How does a binder hold on to a site built largely from loops, where oily side chains sit among charges and exposed backbone groups? Covering nonpolar surface releases water, but any polar group buried along the way needs a new partner. The target here is a RING-type E3 ubiquitin transferase from Emiliania huxleyi, and the binder is a nanobody. All structures and outcomes below are a model's predictions, unverified by experiment.

Target sequence: PELLEQLQCPLSLDFMKDPVMAASGQTYERAAIEKWLAMGKRTDPMSGQQLEHTDLVPNVLVRSL

Starting nanobody: QVKLQQSGGGLVQPGGSLRLSCAASESFFSNDPLGWYRQAPGNQRELVATILPGDATMYADSVKGRFTISRDNAKNTVYLQMNNLEPGDTAVYYCNLLRSLGGGRYRSYWGQGTQVTVSS

Here is the predicted structure of the unmutated complex.
């Protein structure tokens, strides 16, 4: 219940199937954050913080939950 | 608890326009993501549009250029302006709000659904 609520992506507004961490430290659904970056955006969608890089790292802790 | 009340749907001809509204029972927090989903019979629900803090927006490819999400924080209302509607846009549309619980956790709230029908 509580852990399932932590698995929702603020971009897709849905359960994350492939959680990845952006340079900001925020976790998103891969498809959603990739779409954000493909639009040319270089900021963190939730905070507006400029991203140092666009690499996405699988968040294995969230995925194992 | 946040209650979301939707309005603005209906029957429209192809090429027509509709504006969907979703009014919240409480003020939006500045960091609440808001969005619209749709679901046609026999299909999985599809995210149509998201509006984020700072009013950044994202759209499904199928509606880009035709639909616009916006919000009015003074009225606690999020909108979906739908232009150049096509029969494929026929669906029940749902608004959604994510309320942060802290620590990267969210509580999801959904509107009751609004039918949009586009028929020739």
């Amino acid at each position: 219940p509580e852990l399932l609520e932590q698995l929702q992506c603020p971009l897709s507004l849905d359960f994350m199937k492939d959680p990845v961490m952006a340079a900001s430290g925020q976790t998103y659904e891969r498809a959603a954050i990739e779409k954000w970056l493909a639009m040319g955006k270089r900021t963190d969608p939730m905070s507006g913080q400029q991203l140092e890089h666009t690499d996405l790292v699988p968040n294995v802790l969230v995925r194992s939950l | 608890q946040v209650k979301l009340q939707q309005s603005g749907g209906g029957l429209v001809q192809p090429g027509g326009s509709l504006r969907l509204s979703c009014a919240a029972s409480e003020s939006f927090f500045s960091n609440d993501p808001l969005g619209w989903y749709r679901q046609a019979p026999g299909n999985q629900r599809e995210l149509v549009a998201t509006i984020l803090p700072g009013d950044a927006t994202m759209y499904a490819d199928s509606v880009k250029g035709r639909f616009t999400i916006s919000r009015d924080n003074a009225k606690n209302t999020v909108y979906l302006q739908m232009n150049n509607l096509e029969p494929g846009d026929t669906a029940v549309y749902y608004c959604n709000l994510l309320r942060s619980l802290g620590g990267g956790r969210y509580r999801s709230y959904w509107g009751q659904g609004t039918q949009v029908t586009v028929s020739s």

Numbering runs sequentially along each chain, with no antibody scheme. Every mutation is in the nanobody, whose three binding loops are CDR1, CDR2 and CDR3. Each round is compared with the parent sequence, the best design so far.

Problem: What do P33I in CDR1, T50R and Y59W in CDR2, and L101F in CDR3 do together?

Solution: Computed binding goes down. In the parent, P33 rests on target P10 and M46, T50 hydrogen-bonds to the backbone of target L11, Y59's backbone bonds to target K35, and L101 grazes target E5. The variant cannot be placed reliably. A long, charged arginine may fit poorly among leucines, but any of the four could be responsible.

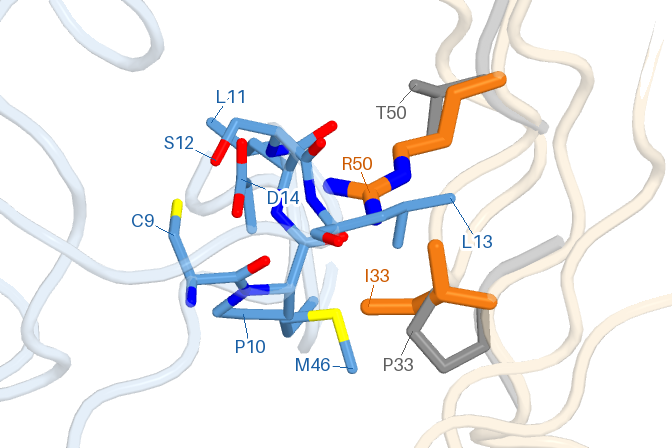
T50R and P33I near target P10, L11, L13 and M46, with old side chains gray, new ones orange and target residues blue. Here and below, any dashes link polar atoms that lie close in one sampled model; the text goes by what most predictions agree on, which may be fewer bonds.

Problem: How does T57L in CDR2 fare with G103S, Y106N and S108N in CDR3?

Solution: The predicted effect is strongly negative, and the pose becomes uncertain. Of the original residues, only Y106 makes substantial contact, against target P10. Trading its ring for a small amide plausibly costs nonpolar packing.

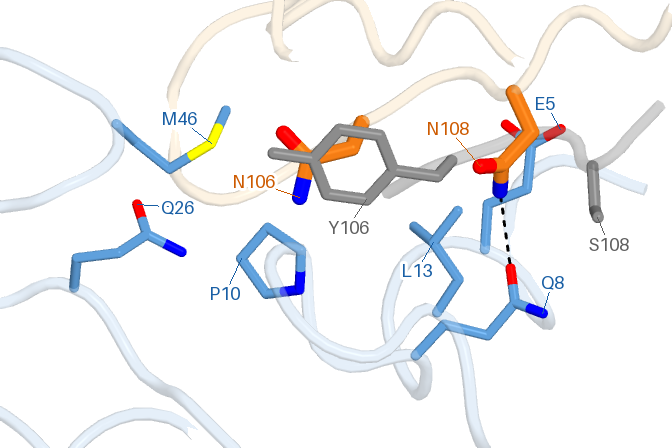
Y106N and S108N near target Q8 and P10.

Problem: What follows from L34R and G35N in CDR1, A56Q in CDR2 and R105D in CDR3?

Solution: A large predicted loss, with no dependable pose. Nanobody L34 and G35 skim target L13, A56 meets target W36, and R105 lies against target Q6. The set puts polar groups near nonpolar surface and reverses a charge, and either could hurt.

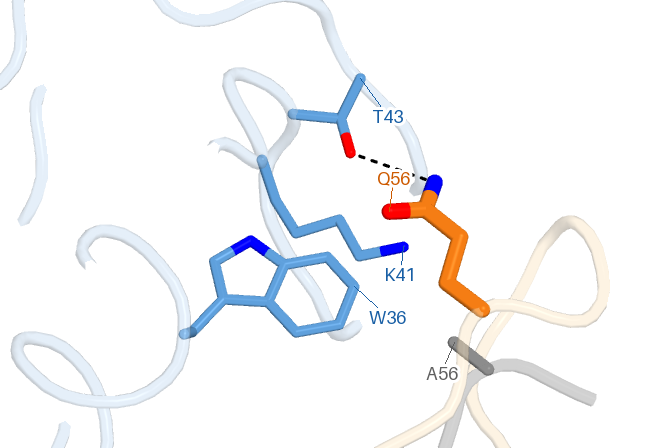
A56Q near target W36 and K41.

Problem: What does N96E, at the base of CDR3, do alone?

Solution: It is computed to be very unfavorable. N96 only brushes target L13, and the variant's placement is unresolved. So slight a contact hardly explains the result, though burying an unpaired charge might.

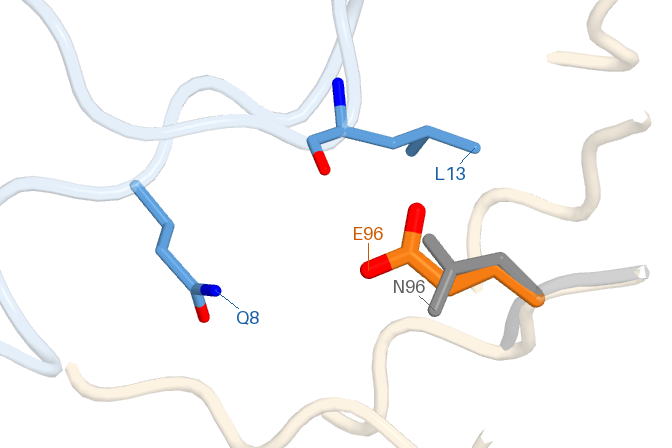
N96E near target Q8 and L13.

Problem: What about L34I in CDR1, L52Y in CDR2, and L98A and R107I in CDR3?

Solution: Computed binding falls sharply, and no clear pose emerges. L34 and R107 are marginal contacts, whereas L52 nestles against target L11, W36 and P45, and L98 against target Q8 and L13. Tyrosine may crowd one patch while alanine underfills the other.

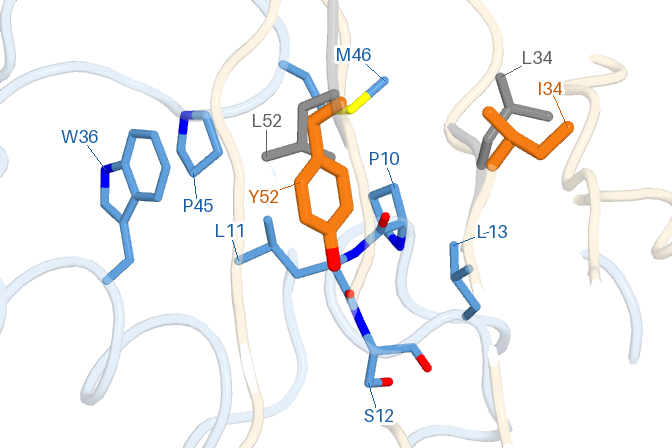
L52Y and L34I near target L11, L13, W36 and P45.

Problem: What happens with T50V in CDR2?

Solution: Predicted binding is about unchanged. Valine keeps threonine's branched shape and its packing on target L13, but loses the hydrogen bond to the backbone of target L11. That bond appears dispensable.

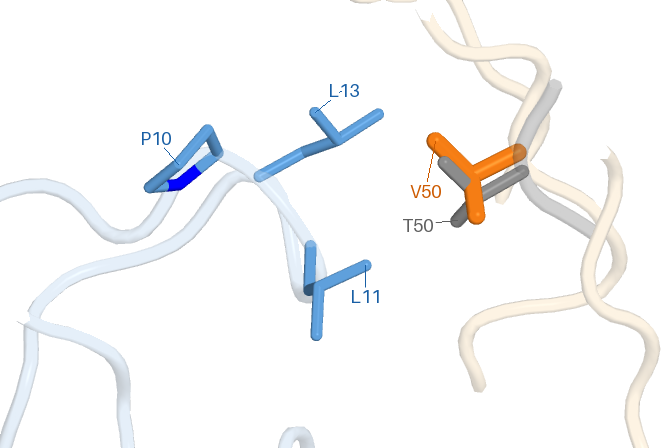
T50V near target L11 and L13.

Problem: How do G35K in CDR1, P53W in CDR2, and N96I and Y106V in CDR3 combine?

Solution: The predicted effect is negative. Nanobody G35 and N96 border target L13, P53 contacts target M46, and Y106 covers target P10. With four changes and no trustworthy new pose, this says little about any one of them.

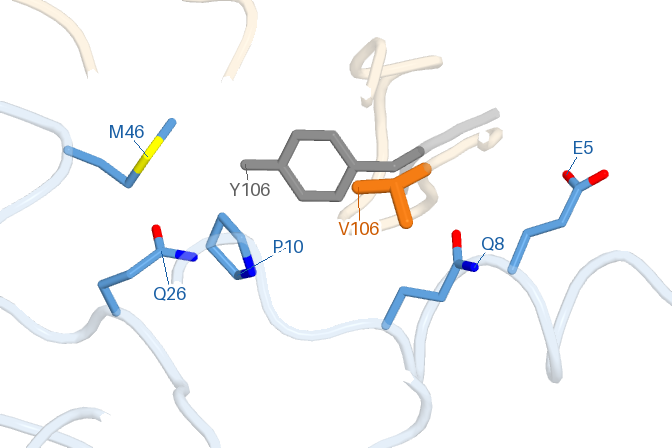
Y106V near target P10 and M46.

Problem: What if P33G, T50V, N96S and R105S, spanning all three CDRs, come together?

Solution: Computed binding drops, leaving the pose in doubt. T50V is neutral alone, so suspicion falls on the others, which remove side-chain atoms next to target P10, M46, L13 and Q6.

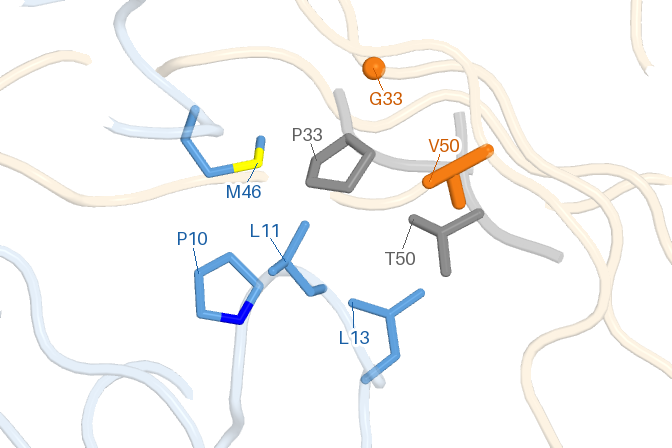
T50V and P33G near target P10, L13 and M46.

Problem: What is the effect of R105L in CDR3?

Solution: A predicted loss, without a settled pose. R105 lies on target Q6, in a helix that also carries E2 and E5. Leucine may suit this polar, acidic surface less well than arginine.

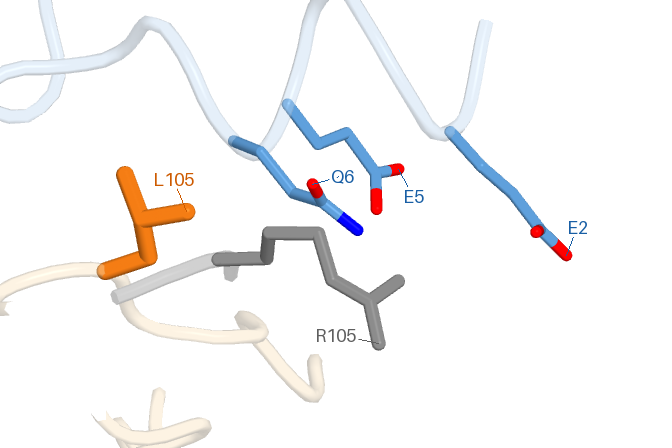
R105L near target E2, E5 and Q6.

Problem: How does T50A in CDR2 compare with the parent?

Solution: It is computed to be unfavorable, and the model cannot place it firmly. Alanine and valine both lack the hydroxyl, yet only valine is tolerated. Filling the space beside target L13 therefore seems to matter more than the hydrogen bond.

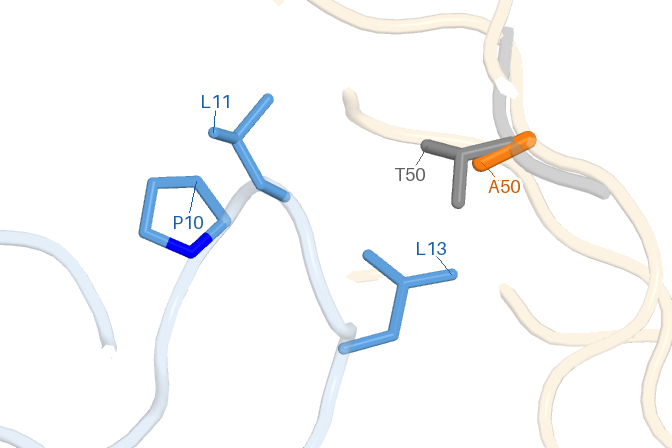
T50A near target L11 and L13.

Problem: What does R105P do in CDR3?

Solution: Computed binding goes down steeply, and the pose is unreliable. Like leucine, proline removes the charged side chain beside target Q6. It also constrains the backbone, which may explain the larger loss.

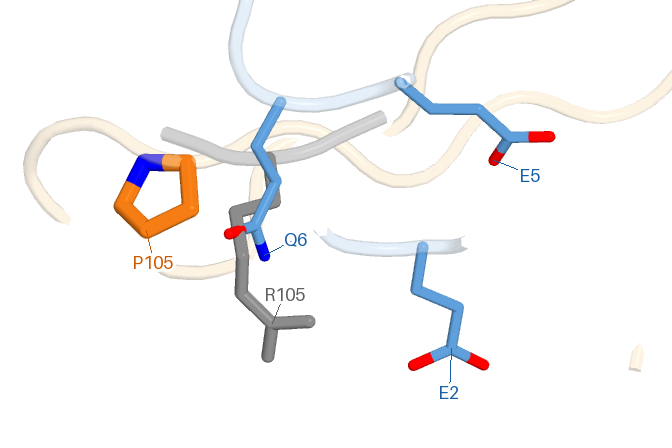
R105P near target E5 and Q6.

Problem: What comes of P33S in CDR1 with L98I, Y106W and S108I in CDR3?

Solution: The predicted effect is roughly neutral, although the pose shifts. W106 spreads across target E5, Q8, P10 and L13, I98 moves to target M46, and I108 meets target L13. However, S33 retains little of proline's packing, and nanobody Y37, L47 and T50 lose contacts with target L11 and S12. Gains and losses seem to cancel, and the parent sequence stays.

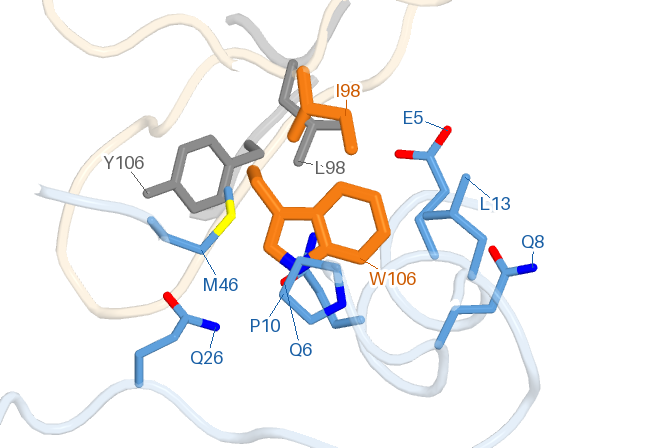
Y106W and L98I near target Q8, P10, L13 and M46.

Problem: How do P53S and G54K in CDR2 fare with L101Y and Y106S in CDR3?

Solution: They bring a predicted loss and an ill-defined pose. G54 and L101 contribute little contact in the parent, but the serines replace rings lying on target M46 and P10, probably thinning the nonpolar interface.

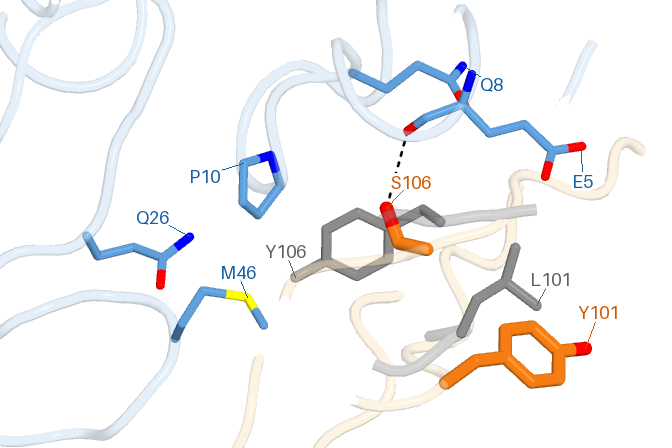
Y106S and L101Y near target E5, P10 and M46.

Problem: What results from P53L, A56W and Y59W in CDR2, plus L98D in CDR3?

Solution: The set is computed to be highly unfavorable, with no credible placement. The CDR2 mutations add bulk near target M46, W36 and K35, while aspartate puts a charge where leucine covers target L13. Crowding and charge burial are both possible causes.

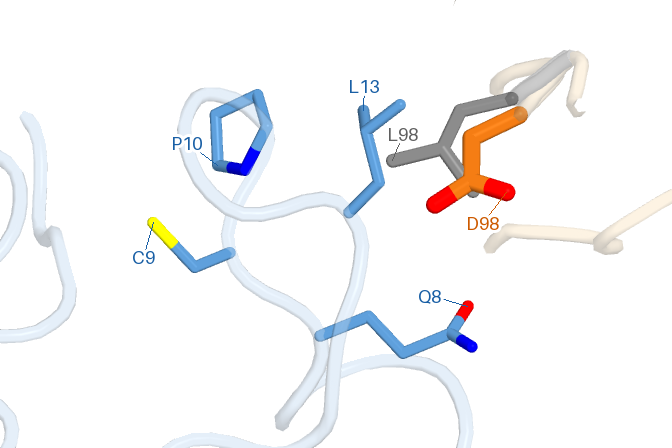
L98D near target Q8 and L13.

Problem: What does G104A do in CDR3?

Solution: Computed binding holds about level. Glycine just grazes target Q6, whereas alanine touches target L7 and forms a backbone-to-backbone hydrogen bond with target Q8. These new contacts bring no clear benefit, so the starting design remains the parent.

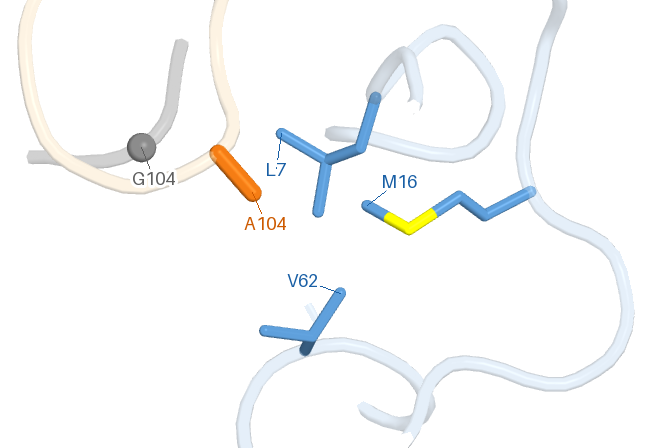
G104A near target L7, M16 and V62.

Problem: What is the effect of P53Y in CDR2?

Solution: A large predicted gain. Proline contacts target M46, but tyrosine lies along target S47 and G48, and its backbone hydrogen-bonds to that of target P45. Unlike proline, tyrosine has a backbone NH to donate, and its flat ring probably suits this small-residue loop. The pose shifts too: nanobody Y37 moves its hydrogen bond from the backbone of target S12 to that of L11, and P33 leaves target P10. P53Y is carried into the new parent sequence.

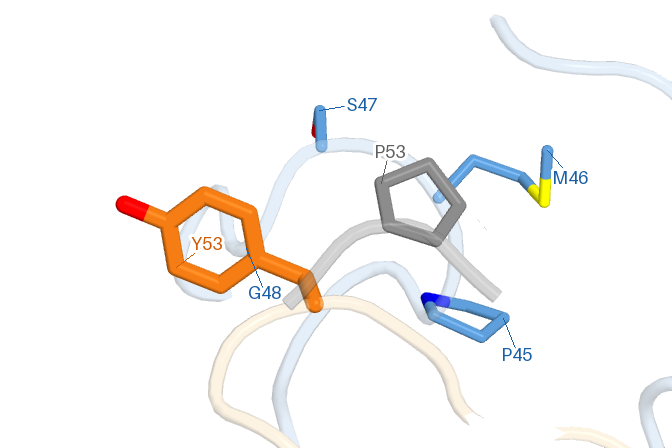
P53Y near target P45, M46, S47 and G48.

Problem: On this parent, what do L52H in CDR2 and G104Y, Y106W and S108V in CDR3 do?

Solution: Computed binding goes up. H52 keeps leucine's packing on target W36 and P45, gives up target L11, and hydrogen-bonds to the backbone of target P45. Where glycine only skirts target Q26, Y104 covers target G25 and Q26 and forms hydrogen bonds with Q26 and the backbone of S24. W106 trades tyrosine's contacts with target L4 for a broad patch of target Q8, C9, P10 and L13, keeping M46.

V108 loses serine's backbone bond to target E2, and Y53 loses its bond to target P45 and its contact with S47. The added ring packing and polar pairing probably outweigh these losses, though no single mutation can be credited. All four are kept.

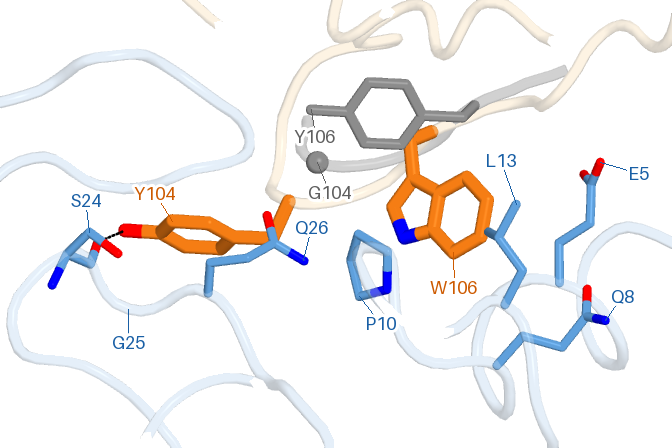
Y106W and G104Y near target P10, L13, S24, G25 and Q26.

The best design overall carries L52H, P53Y, G104Y, Y106W and S108V. Its interface is modelled with confidence, and its predicted binding is far better than the starting nanobody's.

Final nanobody: QVKLQQSGGGLVQPGGSLRLSCAASESFFSNDPLGWYRQAPGNQRELVATIHYGDATMYADSVKGRFTISRDNAKNTVYLQMNNLEPGDTAVYYCNLLRSLGGYRWRVYWGQGTQVTVSS

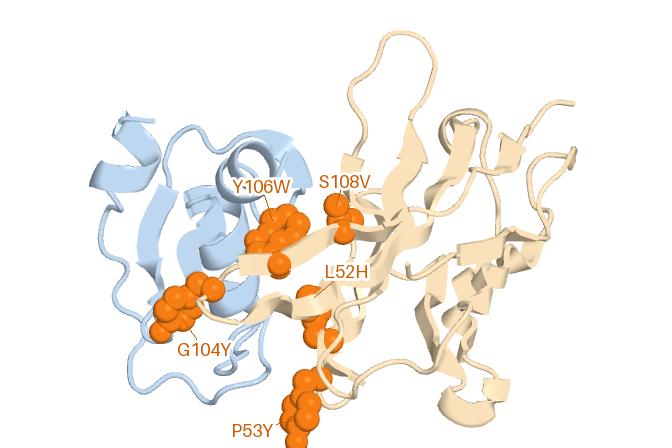
The final complex, with the target pale blue, the nanobody pale orange and the changed side chains as orange spheres.

What does this target want? The predictions favor nonpolar cover for target P10, L11, L13, W36 and M46, supplied by nanobody P33, Y37, A56, M58, L98 and W106. They also favor rings that can pack against its loops and, in places, hydrogen-bond to their backbone: Y53 at target G48, H52 at target P45, and Y104 at target S24 to Q26. Only Y53 has a gain shown in isolation. Charges work best when paired, as nanobody D61 is with target K35, and R107 with target E2 and E5.

In the starting pose, the predictions favor threonine or valine over alanine at nanobody position 50, and they disfavor glutamate at 96 and leucine or proline at 105. On weaker evidence from combined mutations, they also argue against small side chains at 98 and 106, and against unpaired charges beside target L13.